The target is the tail fiber protein of Immutovirus, a bacteriophage; the chain used here may be just one domain of it. Phages commonly use tail fibers to recognize their host bacteria. The binder is a minibinder, a small designed protein of 94 residues. Every structure and every change in binding described here is a computer prediction, not a laboratory measurement.

Target sequence: MNPLDDFKLHIERLDSPGVSAIEITPSNSTPLVKVSRAIYIGGSGDLVVEMLGGQTPITFVGVSAGCVLPIRVTKVLESTSATNLVALY

Starting binder sequence: SVEITVRRDKNGNLIVDIEDDDGPTGLKARASFKPAKDPDKDGVLTLTLSDRGRTQTMRQPVPPGTSDRDLIALARDDSRLMARIMGYKVKPPQ

The predicted pose of the binder on its target:
């Protein structure tokens, strides 16, 4: 299975009734309401996050628009330049 | 299995090369830890995942005094995470 097929499957989950998806507003002070299963990237750029179990922010450099990153995230920081972010639960 | 090669370059950076024998052909990770010139400030761990010339990079600050053993463990964990992020079917994260 190529990455485009995997991406299409995640998109279909986002537009179905009962899918848990919450838009992210990056914040240095306010964590996500719960730990993500994945993060959808709508606009490309850098993603700066605190991961579950980690205390040091991690920068994912130049993530592509349309990607779904299967990462357990507790907070998305304001230095993030990627846009249209959605937490998936 | 995972093959890890560790060396220090002429600038004092710790270089960790990581290759998973069970992973996709041509998929390699290189982590580089650059200590801060000020010993009281964080250094930077940069991990780049490469696949035949295509690369993706992550960076994280690392506290002063982090041991080489802990740096190597961090690089291993980061490489697995990065492979998943880039859409490769590799071992699940821990």
């Amino acid at each position: 299975m190529n990455p485009l097929d995997d991406f299409k499957l995640h998109i279909e989950r986002l537009d179905s009734p009962g899918v848990s998806a919450i838009e992210i507003t990056p914040s240095n002070s306010t964590p996500l309401v719960k730990v993500s299963r994945a993060i959808y990237i709508g606009g490309s750029g850098d993603l700066v996050v605190e991961m579950l179990g980690g205390q040091t922010p991690i920068t994912f450099v130049g993530v592509s628009a349309g990607c779904v990153l299967p990462i357990r995230v507790t907070k998305v920081l304001e230095s993030t330049s990627a846009t249209n972010l959605v937490a998936l639960y | 299995s995972v093959e890890i090669t560790v060396r220090r370059d002429k600038n004092g950076n710790l270089i960790v090369d990581i290759e998973d024998d069970d992973g996709p052909t041509g998929l390699k990770a290189r982590a580089s830890f650059k200590p801060a010139k000020d010993p009281d400030k964080d250094g930077v761990l940069t991990l780049t995942l490469s696949d035949r010339g295509r690369t993706q990079t992550m960076r994280q600050p690392v506290p002063p005094g982090t041991s080489d053993r802990d740096l190597i463990a961090l690089a291993r964990d980061d490489s697995r995470l990065m492979a998943r992020i880039m859409g490769y079917k590799v071992k699940p994260p821990q």

Where does the binder sit? The site combines a target strand with the loops and strand ends beside it. Target residues I58, T59 and F60 lie in a strand, and V61 follows in a loop. Close by are M51 and L69 in strands, and Q55, T56, P57, V63, P70 and I71 in loops. Most of this surface is greasy, with a few polar groups and the exposed backbone of the strand.

The binder meets it with two elements. Its strand 5 runs alongside the target: T57 and R59 pair backbone to backbone with target V61 and T59, the side chain of Q56 hydrogen-bonds to the backbone of V61, M58 lies against I58 and F60, Q60 against I58, and P61 against T56 and P57. Its helix 1 adds L81, which touches F60 and I71, and I85, which touches F60, L69 and I71.

Each variant below is built on the parent sequence, meaning the best design so far. A mutation stays only if the variant is predicted to bind better than that parent.

## I85→V

What happens when I85, in helix 1 of the binder, loses one carbon and becomes valine? In the parent sequence it rests against target residues F60, L69 and I71.

Result: The mutation is predicted to boost binding, and V85 joins the parent sequence. The new side chain keeps only its contact with F60, so the gain does not come from more contact. Perhaps the slimmer residue lets the helix settle more comfortably, though the contacts do not show this directly.

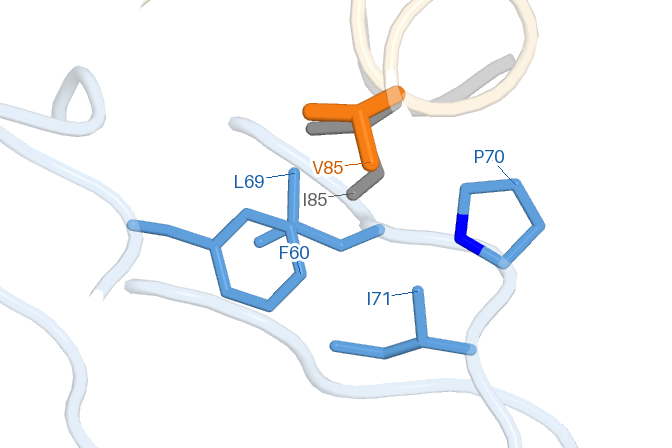
Close-up of I85→V, with the old side chain in gray, the new one in orange and target residues F60, L69, P70 and I71 in blue. Throughout, dashed lines are the polar contacts of just the one model drawn; the description keeps to bonds found in a majority of the models.

## M58→S, P63→F, R84→H

Can three positions change at once? M58, in strand 5, lies against target I58. P63, in a loop, has no steady contact with the target, and R84, in helix 1, only grazes target P70.

Result: Together these mutations are predicted to diminish binding severely, so the parent sequence stands. The model no longer settles on a reliable arrangement, and no new contacts can be read. Serine is small and polar where methionine offered a greasy surface to I58, which may contribute, but the three changes cannot be separated here.

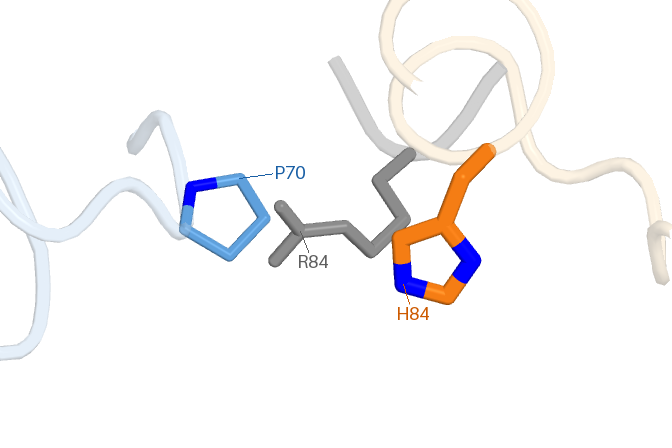
Close-up of R84→H, the variant laid onto the parent's pose, with target residue P70.

## R30→S, R59→E, V85→I

What if two arginines go and V85 returns to isoleucine? R30, in strand 3, has no steady target contact. R59, in strand 5, pairs through its backbone with target T59, and V85 touches target F60.

Result: A large loss is predicted: the trio is expected to diminish binding sharply, and none of it is kept. Again the binder has no dependable placement on the target. R59→E swaps a positive charge for a negative one in the strand beside the target, a possible cause, but the blame cannot be assigned within the group.

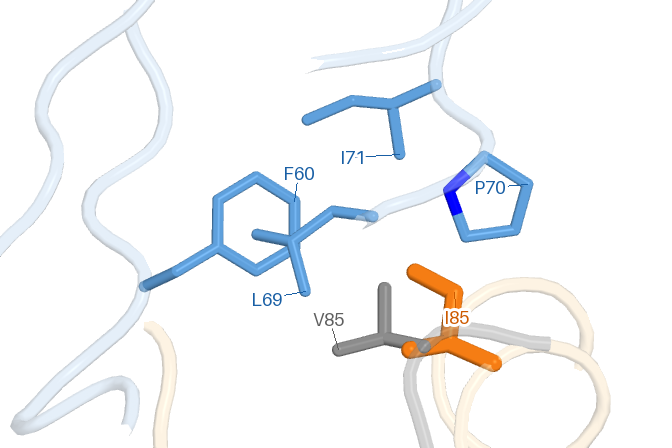
Close-up of V85→I, the variant laid onto the parent's pose, with target residues F60, L69, P70 and I71.

## M58→N

Does M58 tolerate asparagine when nothing else changes? The methionine sits in strand 5 with its side chain against target I58.

Result: This single mutation is predicted to diminish binding by a wide margin, and M58 stays. The predicted pose is too uncertain to give contacts. Asparagine is shorter and polar, so it probably makes a poor partner for the greasy I58.

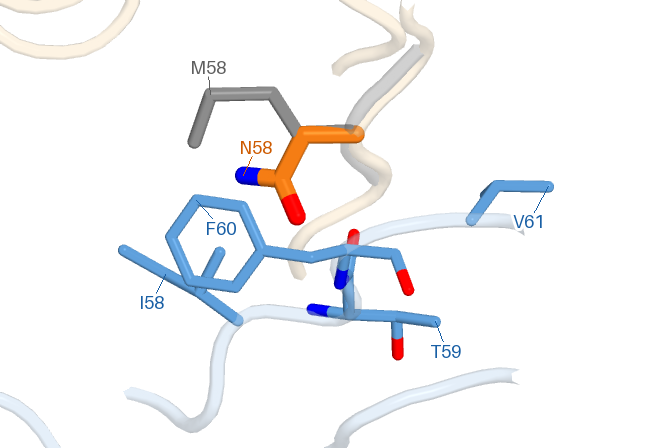
Close-up of M58→N, the variant laid onto the parent's pose, with target residues I58, T59, F60 and V61.

## L81→G

How much does the side chain of L81 matter? This helix 1 leucine touches target residues M51 and F60 in the parent sequence, and glycine would leave nothing in its place.

Result: Binding is predicted to diminish drastically, so the leucine remains. The model finds no trustworthy pose. Losing a greasy side chain that faces two greasy target residues is a likely reason; glycine also tends to loosen helices, which could add to the harm.

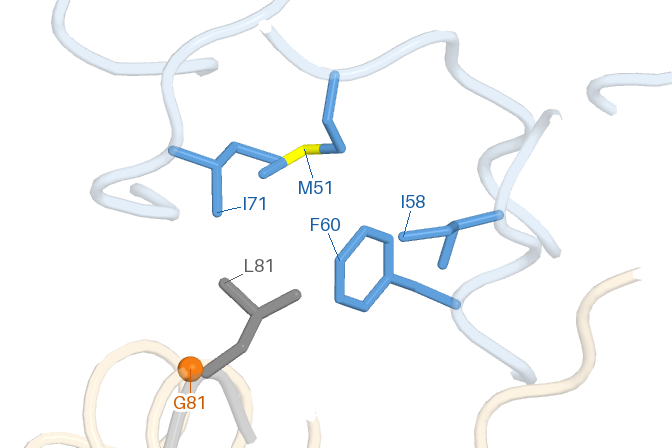
Close-up of L81→G, the variant laid onto the parent's pose, with target residues M51, I58, F60 and I71.

## D77→E

Can a residue away from the interface matter? D77 is in helix 1 and has no steady contact with the target. Glutamate keeps its negative charge and adds one carbon.

Result: The mutation is predicted to boost binding, and E77 enters the parent sequence. The new residue has no steady target contact either, so the interface offers no explanation for the gain.

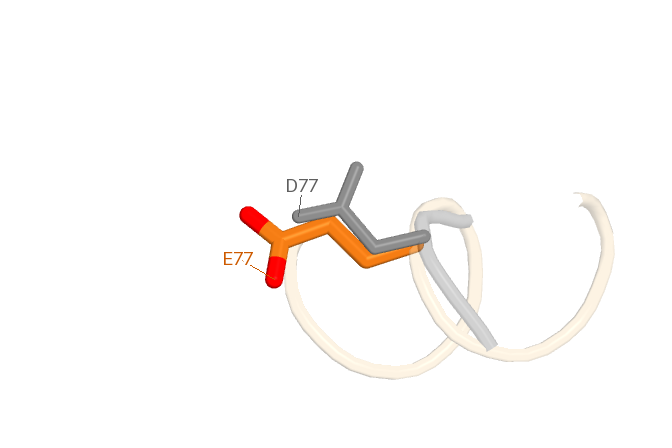
Close-up of D77→E, where no target residue is close enough to be drawn.

## V85→W

Would a large aromatic side chain use the greasy surface near V85 better? The valine, in helix 1, touches only F60 of the target.

Result: Tryptophan is predicted to diminish binding greatly, and V85 is retained. Yet W85 reaches more of the target than valine does, touching F60, V63 and L69. Its bulk may cost more in fit than the added contact returns.

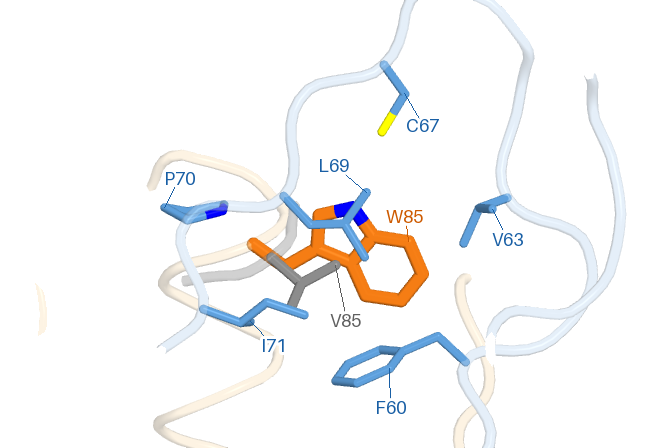
Close-up of V85→W, with target residues F60, V63, C67, L69, P70 and I71.

## K89→P

What does K89 contribute? It lies in a loop after helix 1, without steady target contact, and proline would remove its positive charge.

Result: Predicted binding is essentially unchanged, so the mutation is not carried forward. P89 has no steady contact with the target either, which fits a position that plays little direct part in the interface.

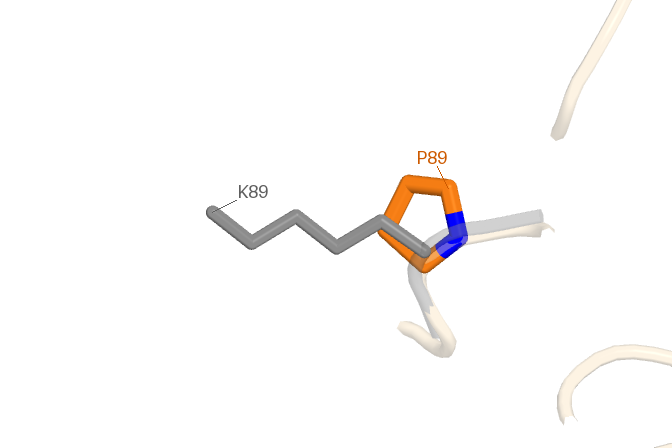
Close-up of K89→P, where no target residue is close enough to be drawn.

## Q60→N

Does the length of Q60 matter? This strand 5 residue lies against target I58, and asparagine carries the same amide group on a side chain one carbon shorter.

Result: The shorter residue is predicted to diminish binding, and Q60 stays. N60 still touches I58, but the neighboring P61 loses its contact with target T56. Since the chemistry is otherwise alike, the missing length is the likely cause.

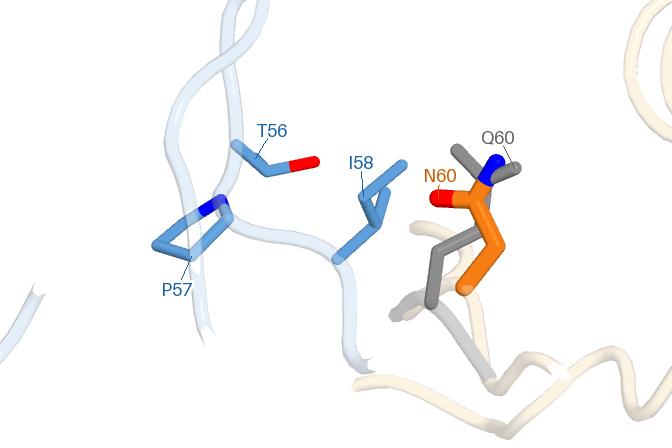
Close-up of Q60→N, with target residues T56, P57 and I58.

## M82→F

Can phenylalanine replace M82, a helix 1 residue that lies against target F60? Both side chains are greasy, but one is flexible and the other is a rigid ring.

Result: A severe drop in binding is predicted, and M82 is kept. No reliable pose emerges, so the new contacts are unknown. The rigid ring may not fit the space that the flexible methionine fills.

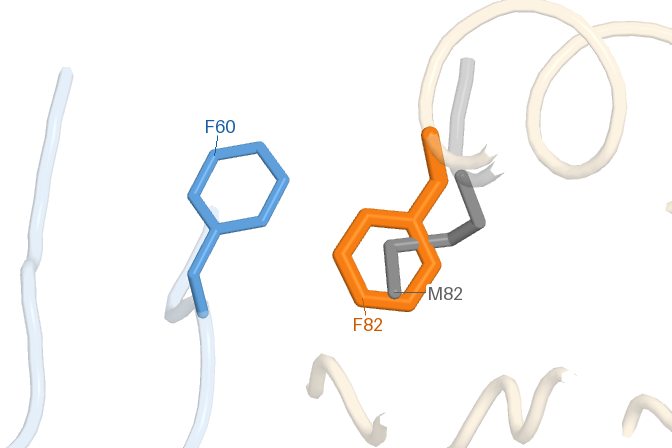
Close-up of M82→F, the variant laid onto the parent's pose, with target residue F60.

## T57→N, Q60→D, L81→K

What if three contact residues all change? In strand 5, T57 pairs with target V61 through its backbone and also lies against it, while Q60 touches I58. In helix 1, L81 touches M51 and F60.

Result: The group is predicted to diminish binding severely, leaving the parent sequence as it was. The model gives no dependable pose. L81→K puts a positive charge where a greasy side chain met greasy target residues, a plausible problem, but the share of each mutation remains unknown.

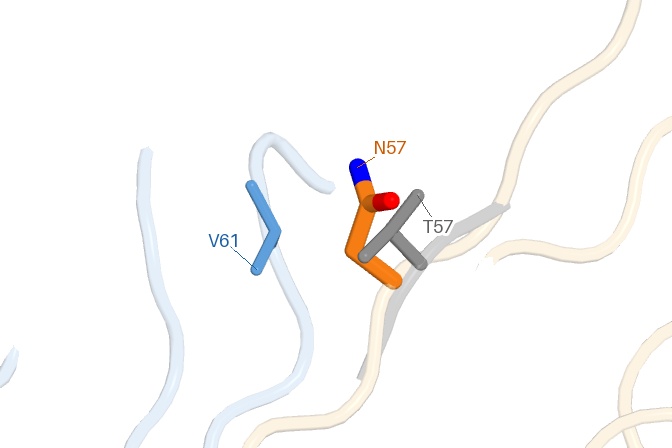
Close-up of T57→N, the variant laid onto the parent's pose, with target residue V61.

## R84→D

What does the charge of R84 do? This helix 1 residue makes only slight contact with target P70, and aspartate would make it negative.

Result: This mutation is predicted to diminish binding, so R84 remains. D84 grazes P70 much as arginine does, which means the contacts do not account for the loss. The reversed charge is one possible reason.

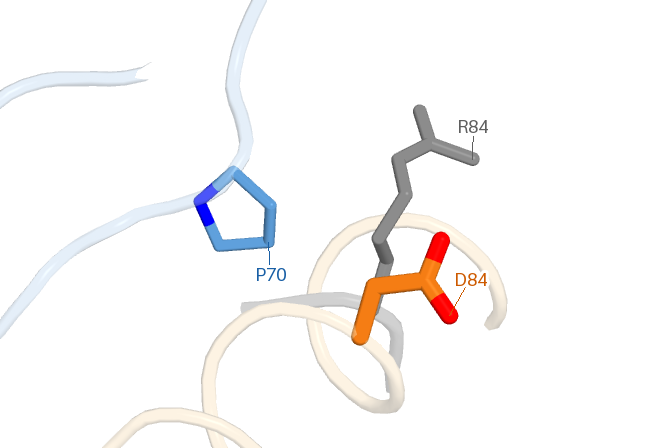
Close-up of R84→D, with target residue P70.

## R84→L

Would a greasy side chain suit R84's place better? Its target neighbor, P70, is itself nonpolar, and the arginine only brushes it.

Result: Leucine, too, is predicted to diminish binding, and it is set aside. L84 does press more firmly against P70, but this does not make up for what is lost. Leucine carries no negative charge, so losing the positive one may be what matters.

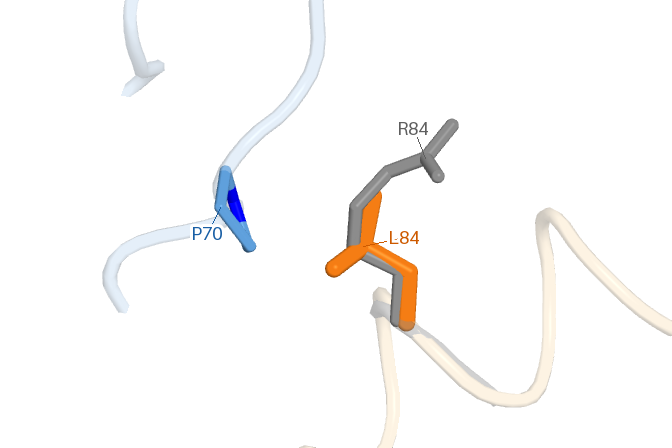
Close-up of R84→L, with target residue P70.

## Q60→I

Can Q60 trade its polar amide for a fully greasy side chain? It lies against target I58, itself an isoleucine.

Result: Binding is predicted to diminish drastically, and glutamine holds its place. No confident arrangement is found, so there are no contacts to compare. The likely loss is the amide, which can form hydrogen bonds where isoleucine's side chain cannot.

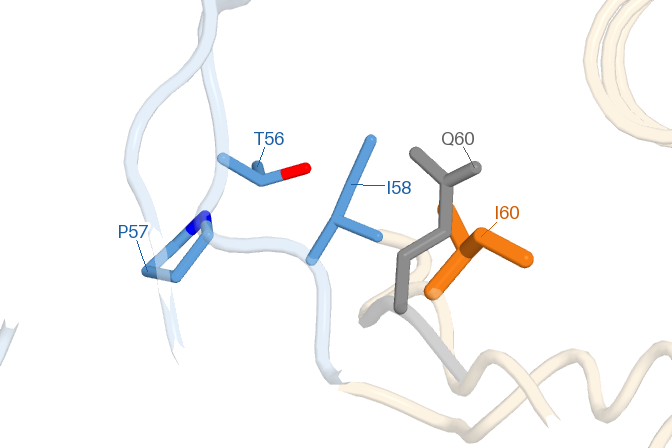
Close-up of Q60→I, the variant laid onto the parent's pose, with target residues T56, P57 and I58.

## V85→I

How does isoleucine at position 85 fare on its own, now that E77 is in place? The parent's V85, in helix 1, touches target F60.

Result: The larger residue is predicted to diminish binding, so valine stays. I85 touches I71 as well as F60, yet the extra contact brings no predicted benefit. As with tryptophan here, added bulk may disturb the fit.

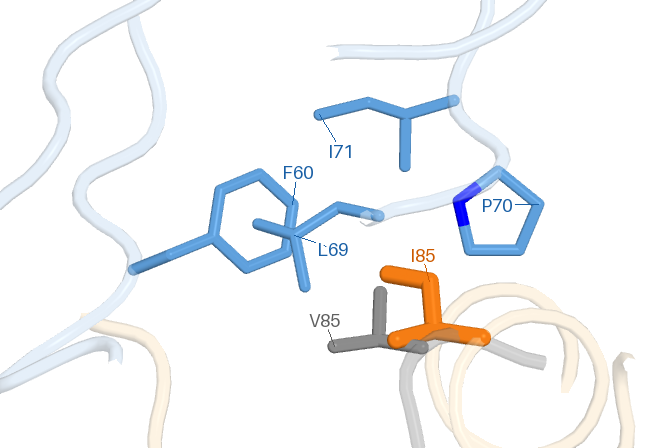
Close-up of V85→I, with target residues F60, L69, P70 and I71.

## R84→E

Does a longer acidic residue work at R84? Glutamate reaches farther than aspartate but still replaces a positive charge with a negative one. The arginine barely meets target P70.

Result: Here again the mutation is predicted to diminish binding, and arginine is retained. E84 has the same slight contact with P70. Losing the positive charge fits this result along with those for aspartate and leucine, although no contact shows what that charge does.

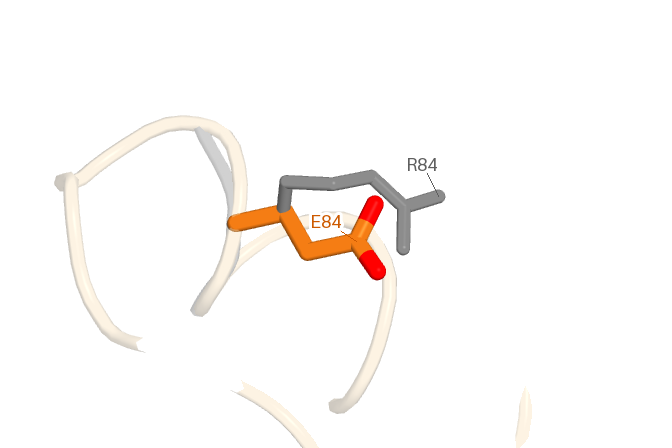
Close-up of R84→E, the parent binder laid onto the variant's pose, where no target residue is close enough to be drawn.

## I18→A, G26→D, T55→S

What can three positions away from the target do? I18 in strand 2, G26 in a loop and T55 in strand 5 all lack steady target contact.

Result: Together they are predicted to boost binding, and all three enter the parent sequence. None of the new residues gains a steady target contact. Elsewhere, P61 loses its contact with T56 and V85 loses its contact with F60, so the contacts do not explain the improvement, nor can it be credited to any one mutation.

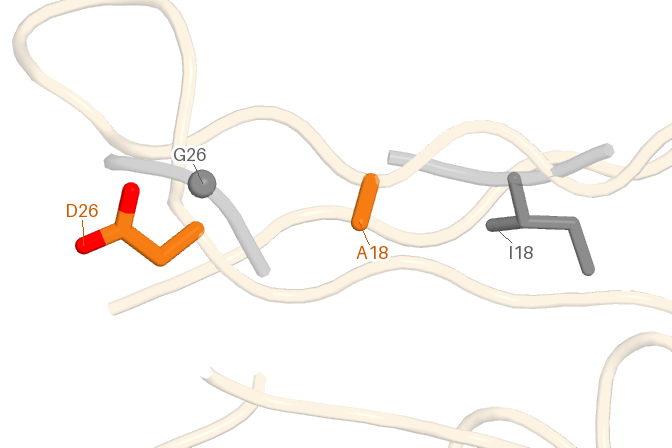
Close-up of I18→A and G26→D, the parent binder laid onto the variant's pose, where no target residue is close enough to be drawn.

## L49→M

Can L49, in strand 4 and without steady target contact, become methionine? The two side chains are similarly greasy, but methionine is more flexible.

Result: The mutation is predicted to boost binding, and M49 is carried forward. It has no steady target contact, but changes appear elsewhere around target T56: Q60's side chain hydrogen-bonds to its backbone, and P61 and P63 now lie against it. Any help from M49 is therefore probably indirect, through the binder's own structure.

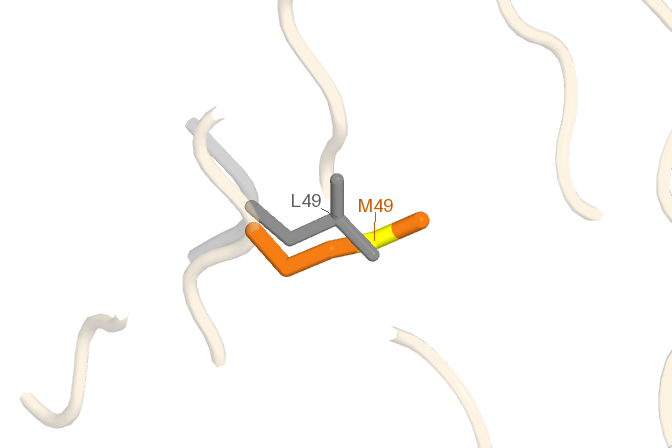
Close-up of L49→M, where no target residue is close enough to be drawn.

## M58→Y

Could tyrosine, large and aromatic, take over from M58? The methionine lies in strand 5 against target I58.

Result: Tyrosine is predicted to diminish binding severely, and M58 remains. The model gives no trustworthy pose. The rigid ring with its polar hydroxyl may fit poorly where a slender, flexible methionine sits.

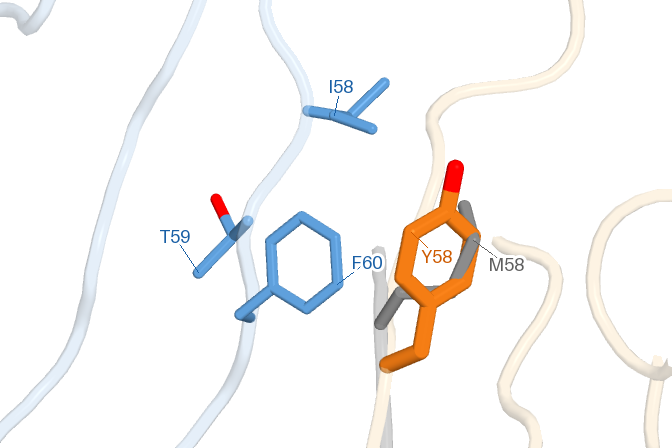
Close-up of M58→Y, with target residues I58, T59 and F60.

## The best design

Which design comes out on top? It is the parent sequence left after the last variant, carrying I18→A, G26→D, L49→M, T55→S, D77→E and I85→V. It is predicted to bind far better than the starting design, with a confident interface. Whether it binds in reality is unknown.

Final binder sequence: SVEITVRRDKNGNLIVDAEDDDGPTDLKARASFKPAKDPDKDGVLTLTMSDRGRSQTMRQPVPPGTSDRDLIALAREDSRLMARVMGYKVKPPQ

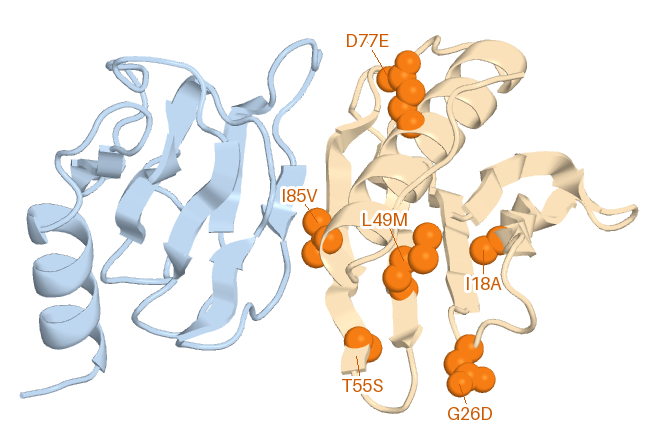
The whole final complex, with the target in pale blue, the binder in pale orange and the side chains that differ from the start as orange spheres.

## What this target wants from a binder

Which positions carry the interface? In the final model, strand 5 does most of the work. T57 and R59 pair with the backbone of target V61 and T59, and Q56 reaches the backbone of V61 with its side chain. These positions were changed only in groups or not at all, so their side-chain needs remain open.

What do the others need? At position 58, the predictions favor methionine against target I58: asparagine and tyrosine each fail badly alone, and serine fails within a group. At position 60, they favor glutamine, whose length and amide both seem useful; in the final model its side chain hydrogen-bonds to T56 and lies against I58. P61 and P63 complete the contact with T56.

On helix 1, the predictions favor a greasy leucine at position 81, facing M51, and a flexible methionine at 82, facing F60. At position 85 they favor compact valine over isoleucine or tryptophan, even though it has no listed contact in the final model. At position 84 they favor arginine over aspartate, glutamate or leucine, for reasons the contacts leave unclear.

What is best avoided? The predictions speak against removing the greasy side chain at 81, placing small polar or bulky aromatic residues at 58, and adding bulk at 85 merely to gain contact. They also suggest looking beyond the interface: D77→E and L49→M each help alone without touching the target, while I18→A, G26→D and T55→S help as a group whose individual shares are unknown.